# Fitting a minibinder to a GNAT acetyltransferase surface

The binder covers a largely helical surface of an acetyltransferase (GNAT) domain-containing protein from Fulvivirgaceae. This surface combines a hydrophobic patch, exposed backbone and a charged rim. The binder itself has 81 residues in three helices.

Target sequence: METVTLNSTHKKKEFSCGEGSLDSYIKIQAGQDQKKRVSICFVLAEGDGMIKGYYTLANDSISRDSIPASLGKTMPYKKLPVTLIGRLARDERYKGGGIGPWLVVDALKKALRVSDEISSIAVVVDPLHEKAADFYEKFGFVKLQDTTRMFMSMETIRDAFEEKTKGKK

Starting binder sequence: MDEKKELKEILYELKDILRKVLKKAGFDEEIISRFLLSFMLDIVDFVANDDDSEDEKIERAIKIIIKALEKLLKLFKEKKK

Modelled complex:
């Protein structure tokens, strides 16, 4: 399985994940966001273009003061570069197949790879509600101070992926 | 095996239990985050690789569990130092 950038072969109108805002996004706004370079939509699709799920990536920044003090103390700037997973959704027809967790891992892997060329100290998410926040917490995302935004340091991401690669030698 | 519960669900439940063990033991959130992500990487890989026989899936699940428990014990031993 691998994600690809949203394109005209994808059956956007048939997508339904149970969240109206996420359903309308891929149908209406995702294409424009890509053309304007505001956000990129990565899609996991069947060979016939049926969308199993998607996520978006964009550049963002966070305040040094909002991250854990042990990490923030090492940082020289008040605004720090991060990678935003802006949206993540799985079609209800693919519930129970592990697609949601797979999409998170794929997004983290892509963010880590890009961080070798465009600096990023963390991946952040903005959960729509408590259930979404609980989902990300299972991966090890933590809430930032005084916000609903959640965060995982790029060092943690790198260490976990590198550990897994070494175990496979 | 619980006939209503898939191996992936068992692995997710174990992950949540081990998360609670780490919190009770007083580990930093960064250490807990790394442990959870590492475990989730193994679970996601397990679920994505569905071509195996049932016996092969059970063996892979056991290896994931052993790996997680060995890491937990190592973390605990290092904390005591």
């Amino acid at each position: 399985m691998e994600t690809v950038t949203l394109n005209s072969t994808h059956k956007k109108k048939e997508f339904s994940c149970g969240e109206g805002s996420l359903d309308s996004y891929i149908k209406i706004q995702a294409g424009q966001d890509q053309k304007k370079r505001v956000s990129i939509c990565f899609v996991l699709a069947e060979g016939d273009g049926m969308i199993k799920g998607y996520y978006t990536l964009a550049n963002d920044s966070i305040s040094r003061d909002s991250i854990p003090a042990s990490l923030g103390k090492t940082m020289p700037y008040k605004k720090l570069p991060v990678t935003l997973i802006g949206r993540l959704a799985r079609d209800e027809r693919y519930k129970g197949g592990g697609i949601g967790p797979w999409l998170v891992v794929d997004a983290l892997k892509k963010a880590l790879r890009v961080s070798d060329e465009i600096s990023s100290i963390a991946v952040v998410v903005d959960p729509l509600h408590e259930k979404a926040a609980d989902f990300y917490e299972k991966f090890g995302f933590v809430k930032l101070q005084d916000t609903t935004r959640m965060f995982m340091s790029m060092e943690t991401i790198r260490d976990a992926f590198e550990e897994k690669t070494k175990g496979k030698k | 095996m619980d006939e209503k519960k898939e191996l992936k669900e068992i692995l997710y439940e174990l992950k949540d239990i081990l998360r609670k063990v780490l919190k009770k033991a007083g580990f930093d959130e960064e250490i807990i985050s790394r442990f959870l992500l590492s475990f989730m990487l193994d679970i996601v890989d397990f679920v994505a690789n569905d071509d195996d026989s049932e016996d092969e899936k059970i063996e892979r699940a056991i290896k994931i569990i052993i790996k997680a428990l060995e890491k937990l014990l190592k973390l605990f031993k290092e904390k005591k130092k």

All structures and binding effects described here are computed predictions, not laboratory measurements. Each mutant makes two replacements in the baseline, the best binder so far.

## The exposed backbone and neighboring hydrophobic patch

If we change E to Q at position 30 and M to N at position 40, do we lose affinity? Binder E30 grazes target T156, and M40 rests against target F139.

Prediction: No, we gain it, and this mutant becomes the baseline. Q30 makes only glancing contacts, while N40 keeps the packing and hydrogen-bonds to the backbone of target K138 and F139. An amide suits exposed backbone and may explain the gain, though neither replacement is tested alone.

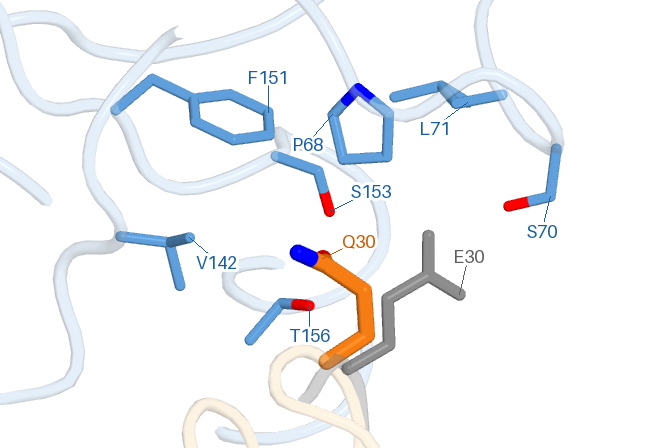
E to Q at position 30 (old side chain gray, new orange), with target residues including V142, F151 and T156 in blue. Only one of the repeated predictions is pictured each time, with dashes for its possible hydrogen bonds; some don't hold up in repeat predictions, and the text doesn't count them.

How do L to K at position 41 and D to Y at position 42 affect affinity? Binder L41 lies against target V105, A160, F161 and K164, and D42 forms a salt bridge with that lysine.

Prediction: Affinity decreases sharply. Y42 trades the bridge for a hydrogen bond to target E163. K41 packs only against target F161 and brings positive charge near K164, probably a poor fit for this site.

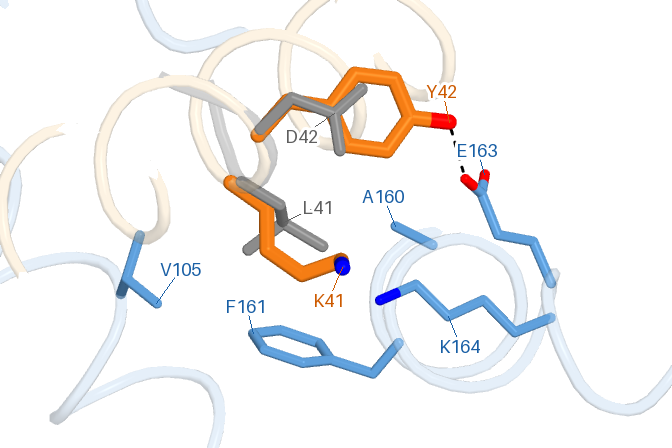
L to K at position 41 and D to Y at position 42, with target V105, F161, E163 and K164.

Is the mutant with K to Y at position 15 and L to V at position 36 a stronger binder? Binder K15 hydrogen-bonds to target K138's backbone, and L36 covers target G140.

Prediction: No, it is weaker. Both new residues keep those contacts, but binder N40 loses its bond to target F139, suggesting a disturbed fit along the backbone.

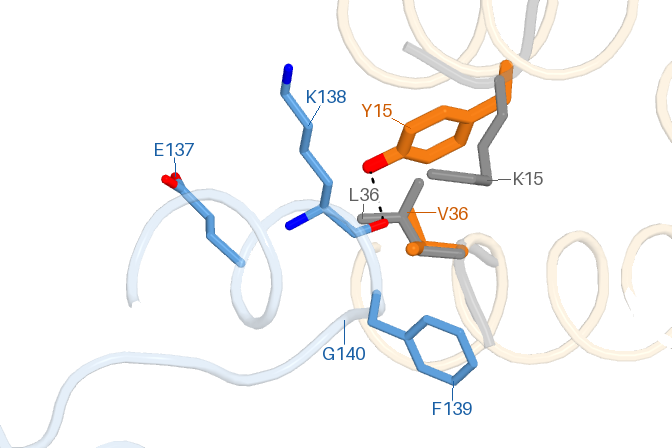
K to Y at position 15 and L to V at position 36, with target K138, F139 and G140.

Do we lose affinity with L to I at position 37 and L to Y at position 41? Binder L37 nestles among target F139, M152, T156, I157 and A160, while L41 covers the adjoining hydrophobic surface.

Prediction: Yes, affinity falls steeply. I37 loses target T156 and I157, and Y41 exchanges target A160 for K109. Both can pack, so shape may be the problem.

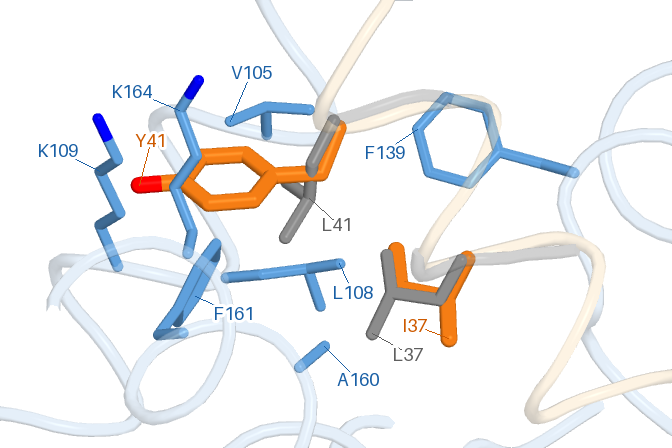
L to I at position 37 and L to Y at position 41, with target V105, K109, F139 and A160.

What happens to affinity with R to M at position 34 and L to I at position 37? Binder R34 forms salt bridges with target D159 and E163, and L37 occupies the hydrophobic patch.

Prediction: Affinity decreases greatly. No reliable bound arrangement emerges, so contacts cannot explain the result. Isoleucine now features in two large losses, casting suspicion on its branching near the backbone.

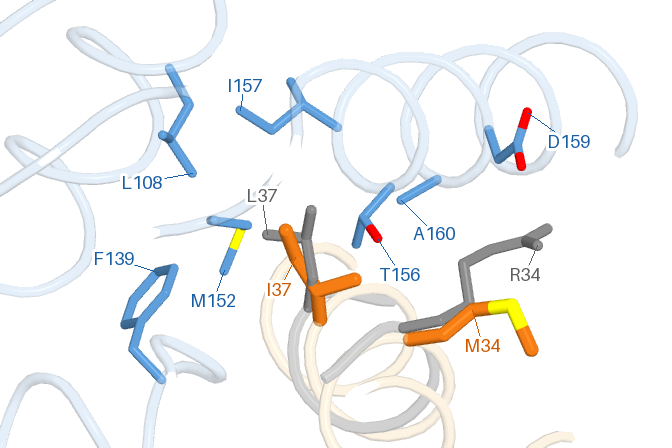
R to M at position 34 and L to I at position 37, overlaid on the baseline pose with target F139, M152 and D159.

## The charged rim and its neighbors

Do R to E at position 19 and L to F at position 36 make a stronger binder? Binder R19 pairs with target E137 and leans on K138, while L36 meets target G140.

Prediction: No, a much weaker one. E19 has no lasting contact, and F36 only skims the surface. Repulsion from target E137 or a poorly fitting ring could be responsible.

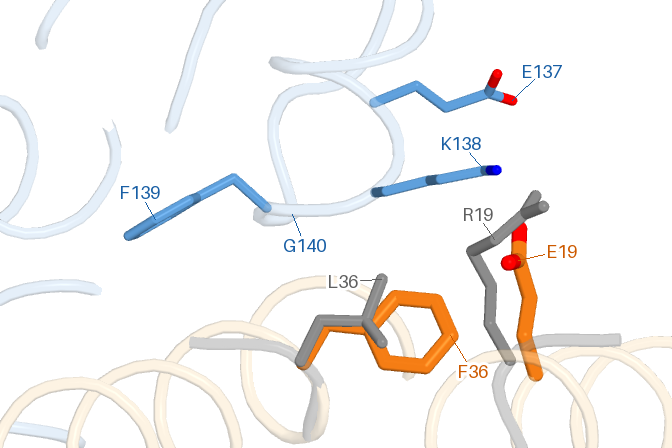
R to E at position 19 and L to F at position 36, with target E137 through G140.

If we change R to S at position 19 and K to D at position 71, does affinity fall? The original residues form salt bridges with target E137 and E163, respectively.

Prediction: No, affinity is kept, and the baseline stays. Both bridges disappear and D71 faces a like charge. New bridges from binder D16 and K67 to target K138 and E163 may compensate.

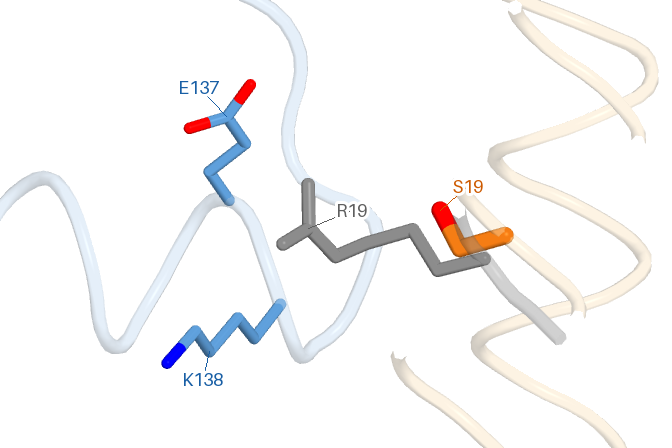
R to S at position 19, with target E137 and K138.

What is the effect of L to M at position 41 and L to E at position 73? Binder L41 touches target V105, A160, F161 and K164, while L73 has no steady partner.

Prediction: There is no discernible effect on affinity, and neither replacement is retained. E73 stays off the interface. M41 preserves leucine's contacts, presumably because it is flexible and nonpolar.

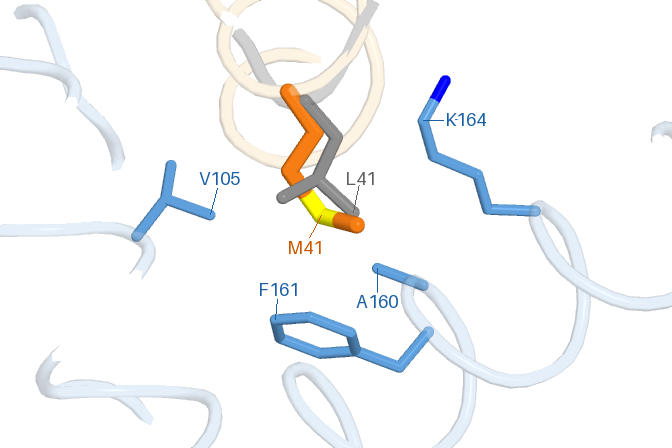
L to M at position 41, with target V105, A160, F161 and K164.

Is binding stronger with E to F at position 3 and K to R at position 15? Binder E3 has no stable target contact, and K15 bonds to target K138's backbone.

Prediction: Yes, stronger, making this the new baseline. F3 finds no partner. R15 packs against target K138 instead of hydrogen-bonding, and binder D16 gains a salt bridge to that lysine. This makes arginine the likelier contributor, though its effect is not isolated.

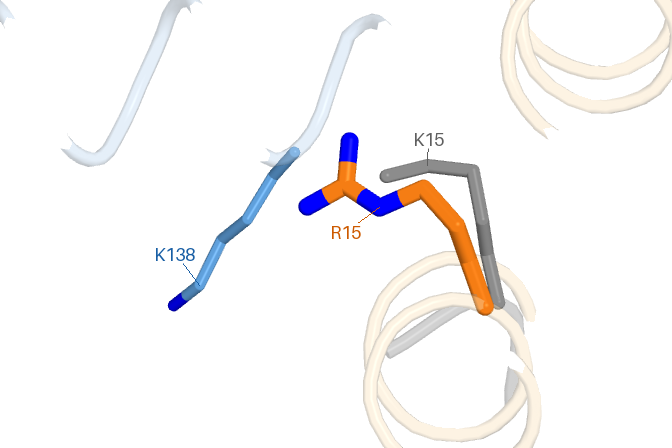
K to R at position 15, with target K138.

## The outskirts of the interface

Do D to N at position 16 and A to T at position 48 cost affinity? Binder D16 pairs with target K138, and A48 brushes target W102.

Prediction: No, affinity holds, and the baseline is unchanged. N16 keeps its packing without the salt bridge, while T48 settles against target M1 and W102. The effects may be small or may cancel.

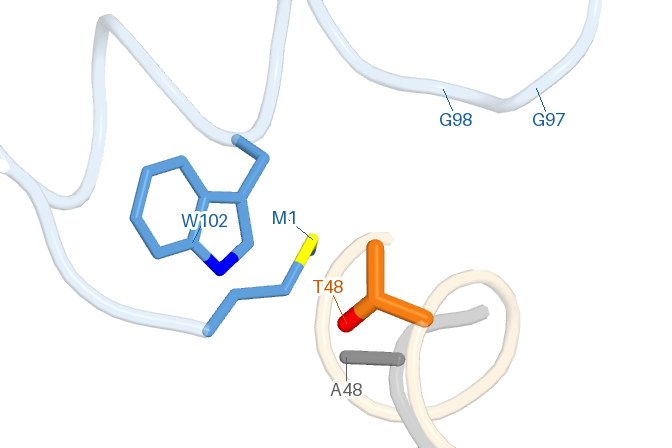
A to T at position 48, with target M1 and W102.

How does affinity respond to K to Q at position 5 and R to F at position 60? Neither original residue steadily touches the target.

Prediction: It shows no discernible change, so the baseline stands. Q5 just reaches target G96 and F60 finds no partner, so both are probably too peripheral to matter.

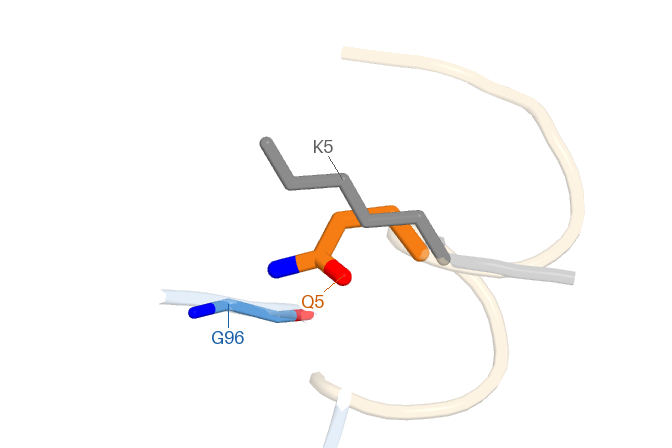
K to Q at position 5, with target G96.

Is the mutant with E to Q at position 13 and D to G at position 51 stronger? Binder E13, in the first helix, and D51, in a loop, lack lasting target contacts.

Prediction: No, it binds about as well and is not carried forward. The new residues also lack contacts, which likely explains the result.

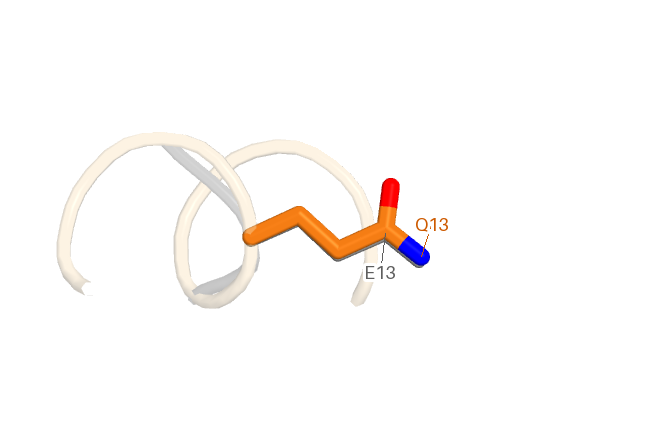
E to Q at position 13, with no target residue near enough to draw.

## Along the binder's second helix

If we change R to I at position 34 and N to I at position 40, do we lose affinity? Binder R34 pairs with target D159, and N40 bonds to the backbone of target K138 and F139.

Prediction: Yes, affinity falls. Both isoleucines pack against the target, but their side chains cannot form salt bridges or hydrogen bonds. Losing these polar links is a plausible cause.

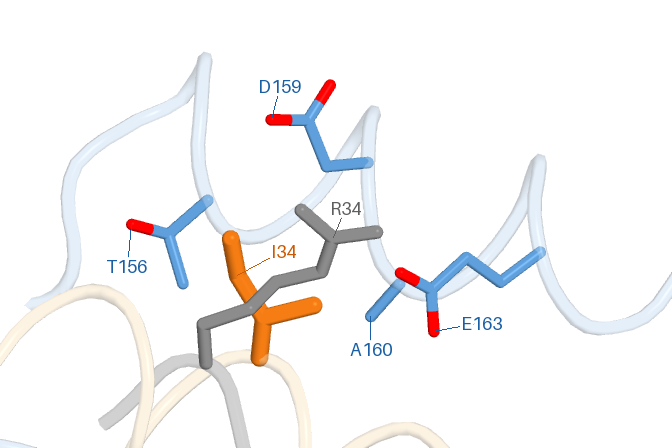
R to I at position 34, with target T156, D159 and A160.

What do R to S at position 34 and D to W at position 42 do to affinity? The original residues form salt bridges with target D159 and K164, respectively.

Prediction: Nothing discernible, and the baseline remains. S34 and W42 merely graze target T156 and E163. Both bridges appear dispensable, which points toward positions 40 and 41 in the earlier mutants that paired them with these sites.

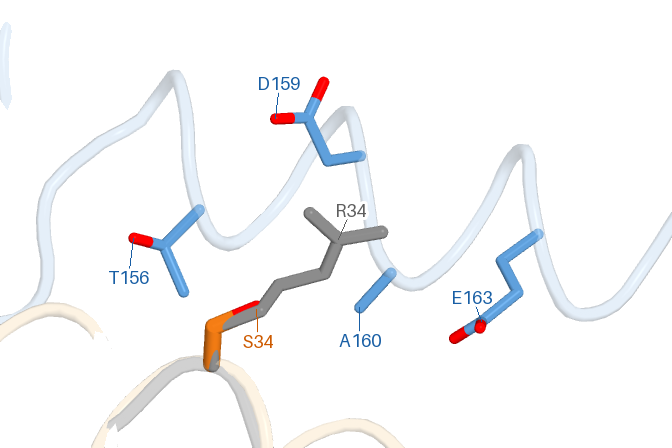
R to S at position 34, with target T156, D159 and E163.

Do R to E at position 15 and L to D at position 37 strengthen binding? Binder R15 rests on target K138, and L37 sits in the hydrophobic patch.

Prediction: No, binding is far weaker. The mutant cannot be placed with confidence, leaving its contacts unknown. Burying aspartate's charge among nonpolar residues would probably be costly, and E15 may also contribute.

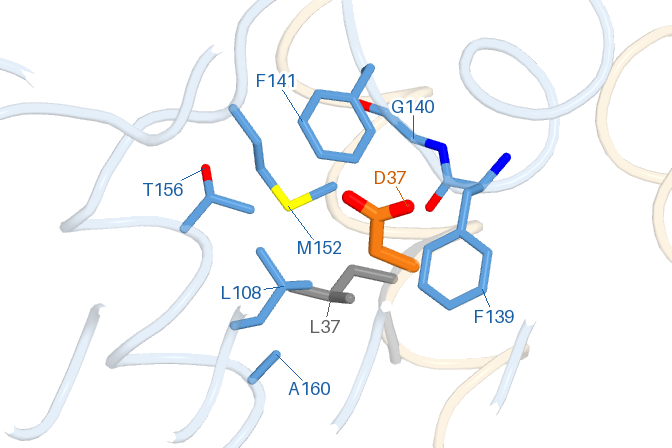
L to D at position 37, overlaid on the baseline pose with target L108, F139, M152 and A160.

Is affinity lost with R to N at position 19 and L to W at position 37? Binder R19 pairs with target E137, and L37 contacts target F139, M152, T156, I157 and A160.

Prediction: No, it is kept, though the baseline is not replaced. N19 hydrogen-bonds to target E137. W37 retains leucine's partners, adds target V105, L108 and F161, and bonds to the backbone of target T156 and I157. The site seems to accept bulk, although the extra contacts bring this mutant no net gain.

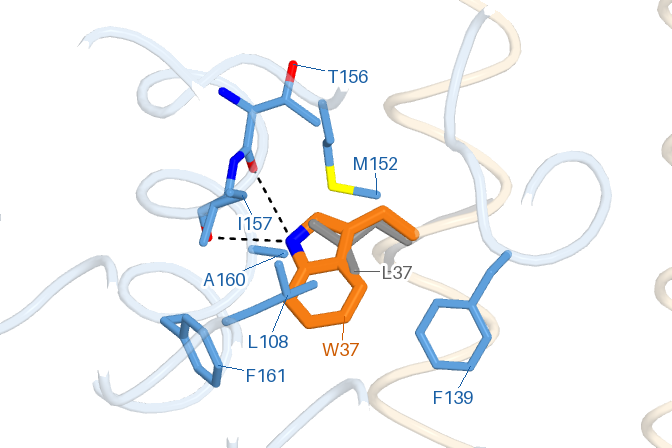
L to W at position 37, with target L108, F139, T156, I157 and F161.

## The interface as a whole

The best design carries E to F at position 3, K to R at position 15, E to Q at position 30 and M to N at position 40. It is predicted to bind better than the starting binder, with a confidently modelled interface.

Final sequence: MDFKKELKEILYELRDILRKVLKKAGFDEQIISRFLLSFNLDIVDFVANDDDSEDEKIERAIKIIIKALEKLLKLFKEKKK

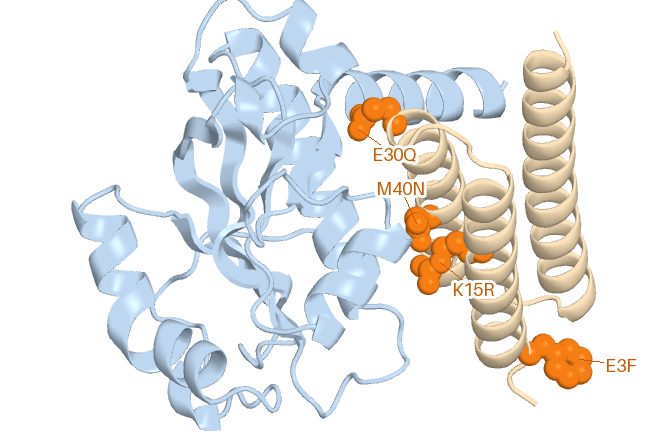
The final complex, with the target pale blue, the binder pale orange and the changed side chains as orange spheres.

The predictions favor a nonpolar face on the binder's second helix, with L37, L41 and V44 covering the target's hydrophobic patch. Tryptophan is tolerated at 37 and methionine at 41, while 44 is untested. Beside this face, they favor hydrogen bonds to exposed target backbone, supplied by binder N40 and the unvaried S33, and arginine at 15 against target K138. Salt bridges from binder positions 16, 19, 34, 42 and 71 appear replaceable, at least one or two at a time.

The predictions disfavor aspartate or isoleucine at 37, lysine or tyrosine at 41, nonpolar residues at 40, glutamate at 15 or 19, and valine or phenylalanine in place of L36. Because every mutant combines two replacements, these preferences for individual positions remain inferences.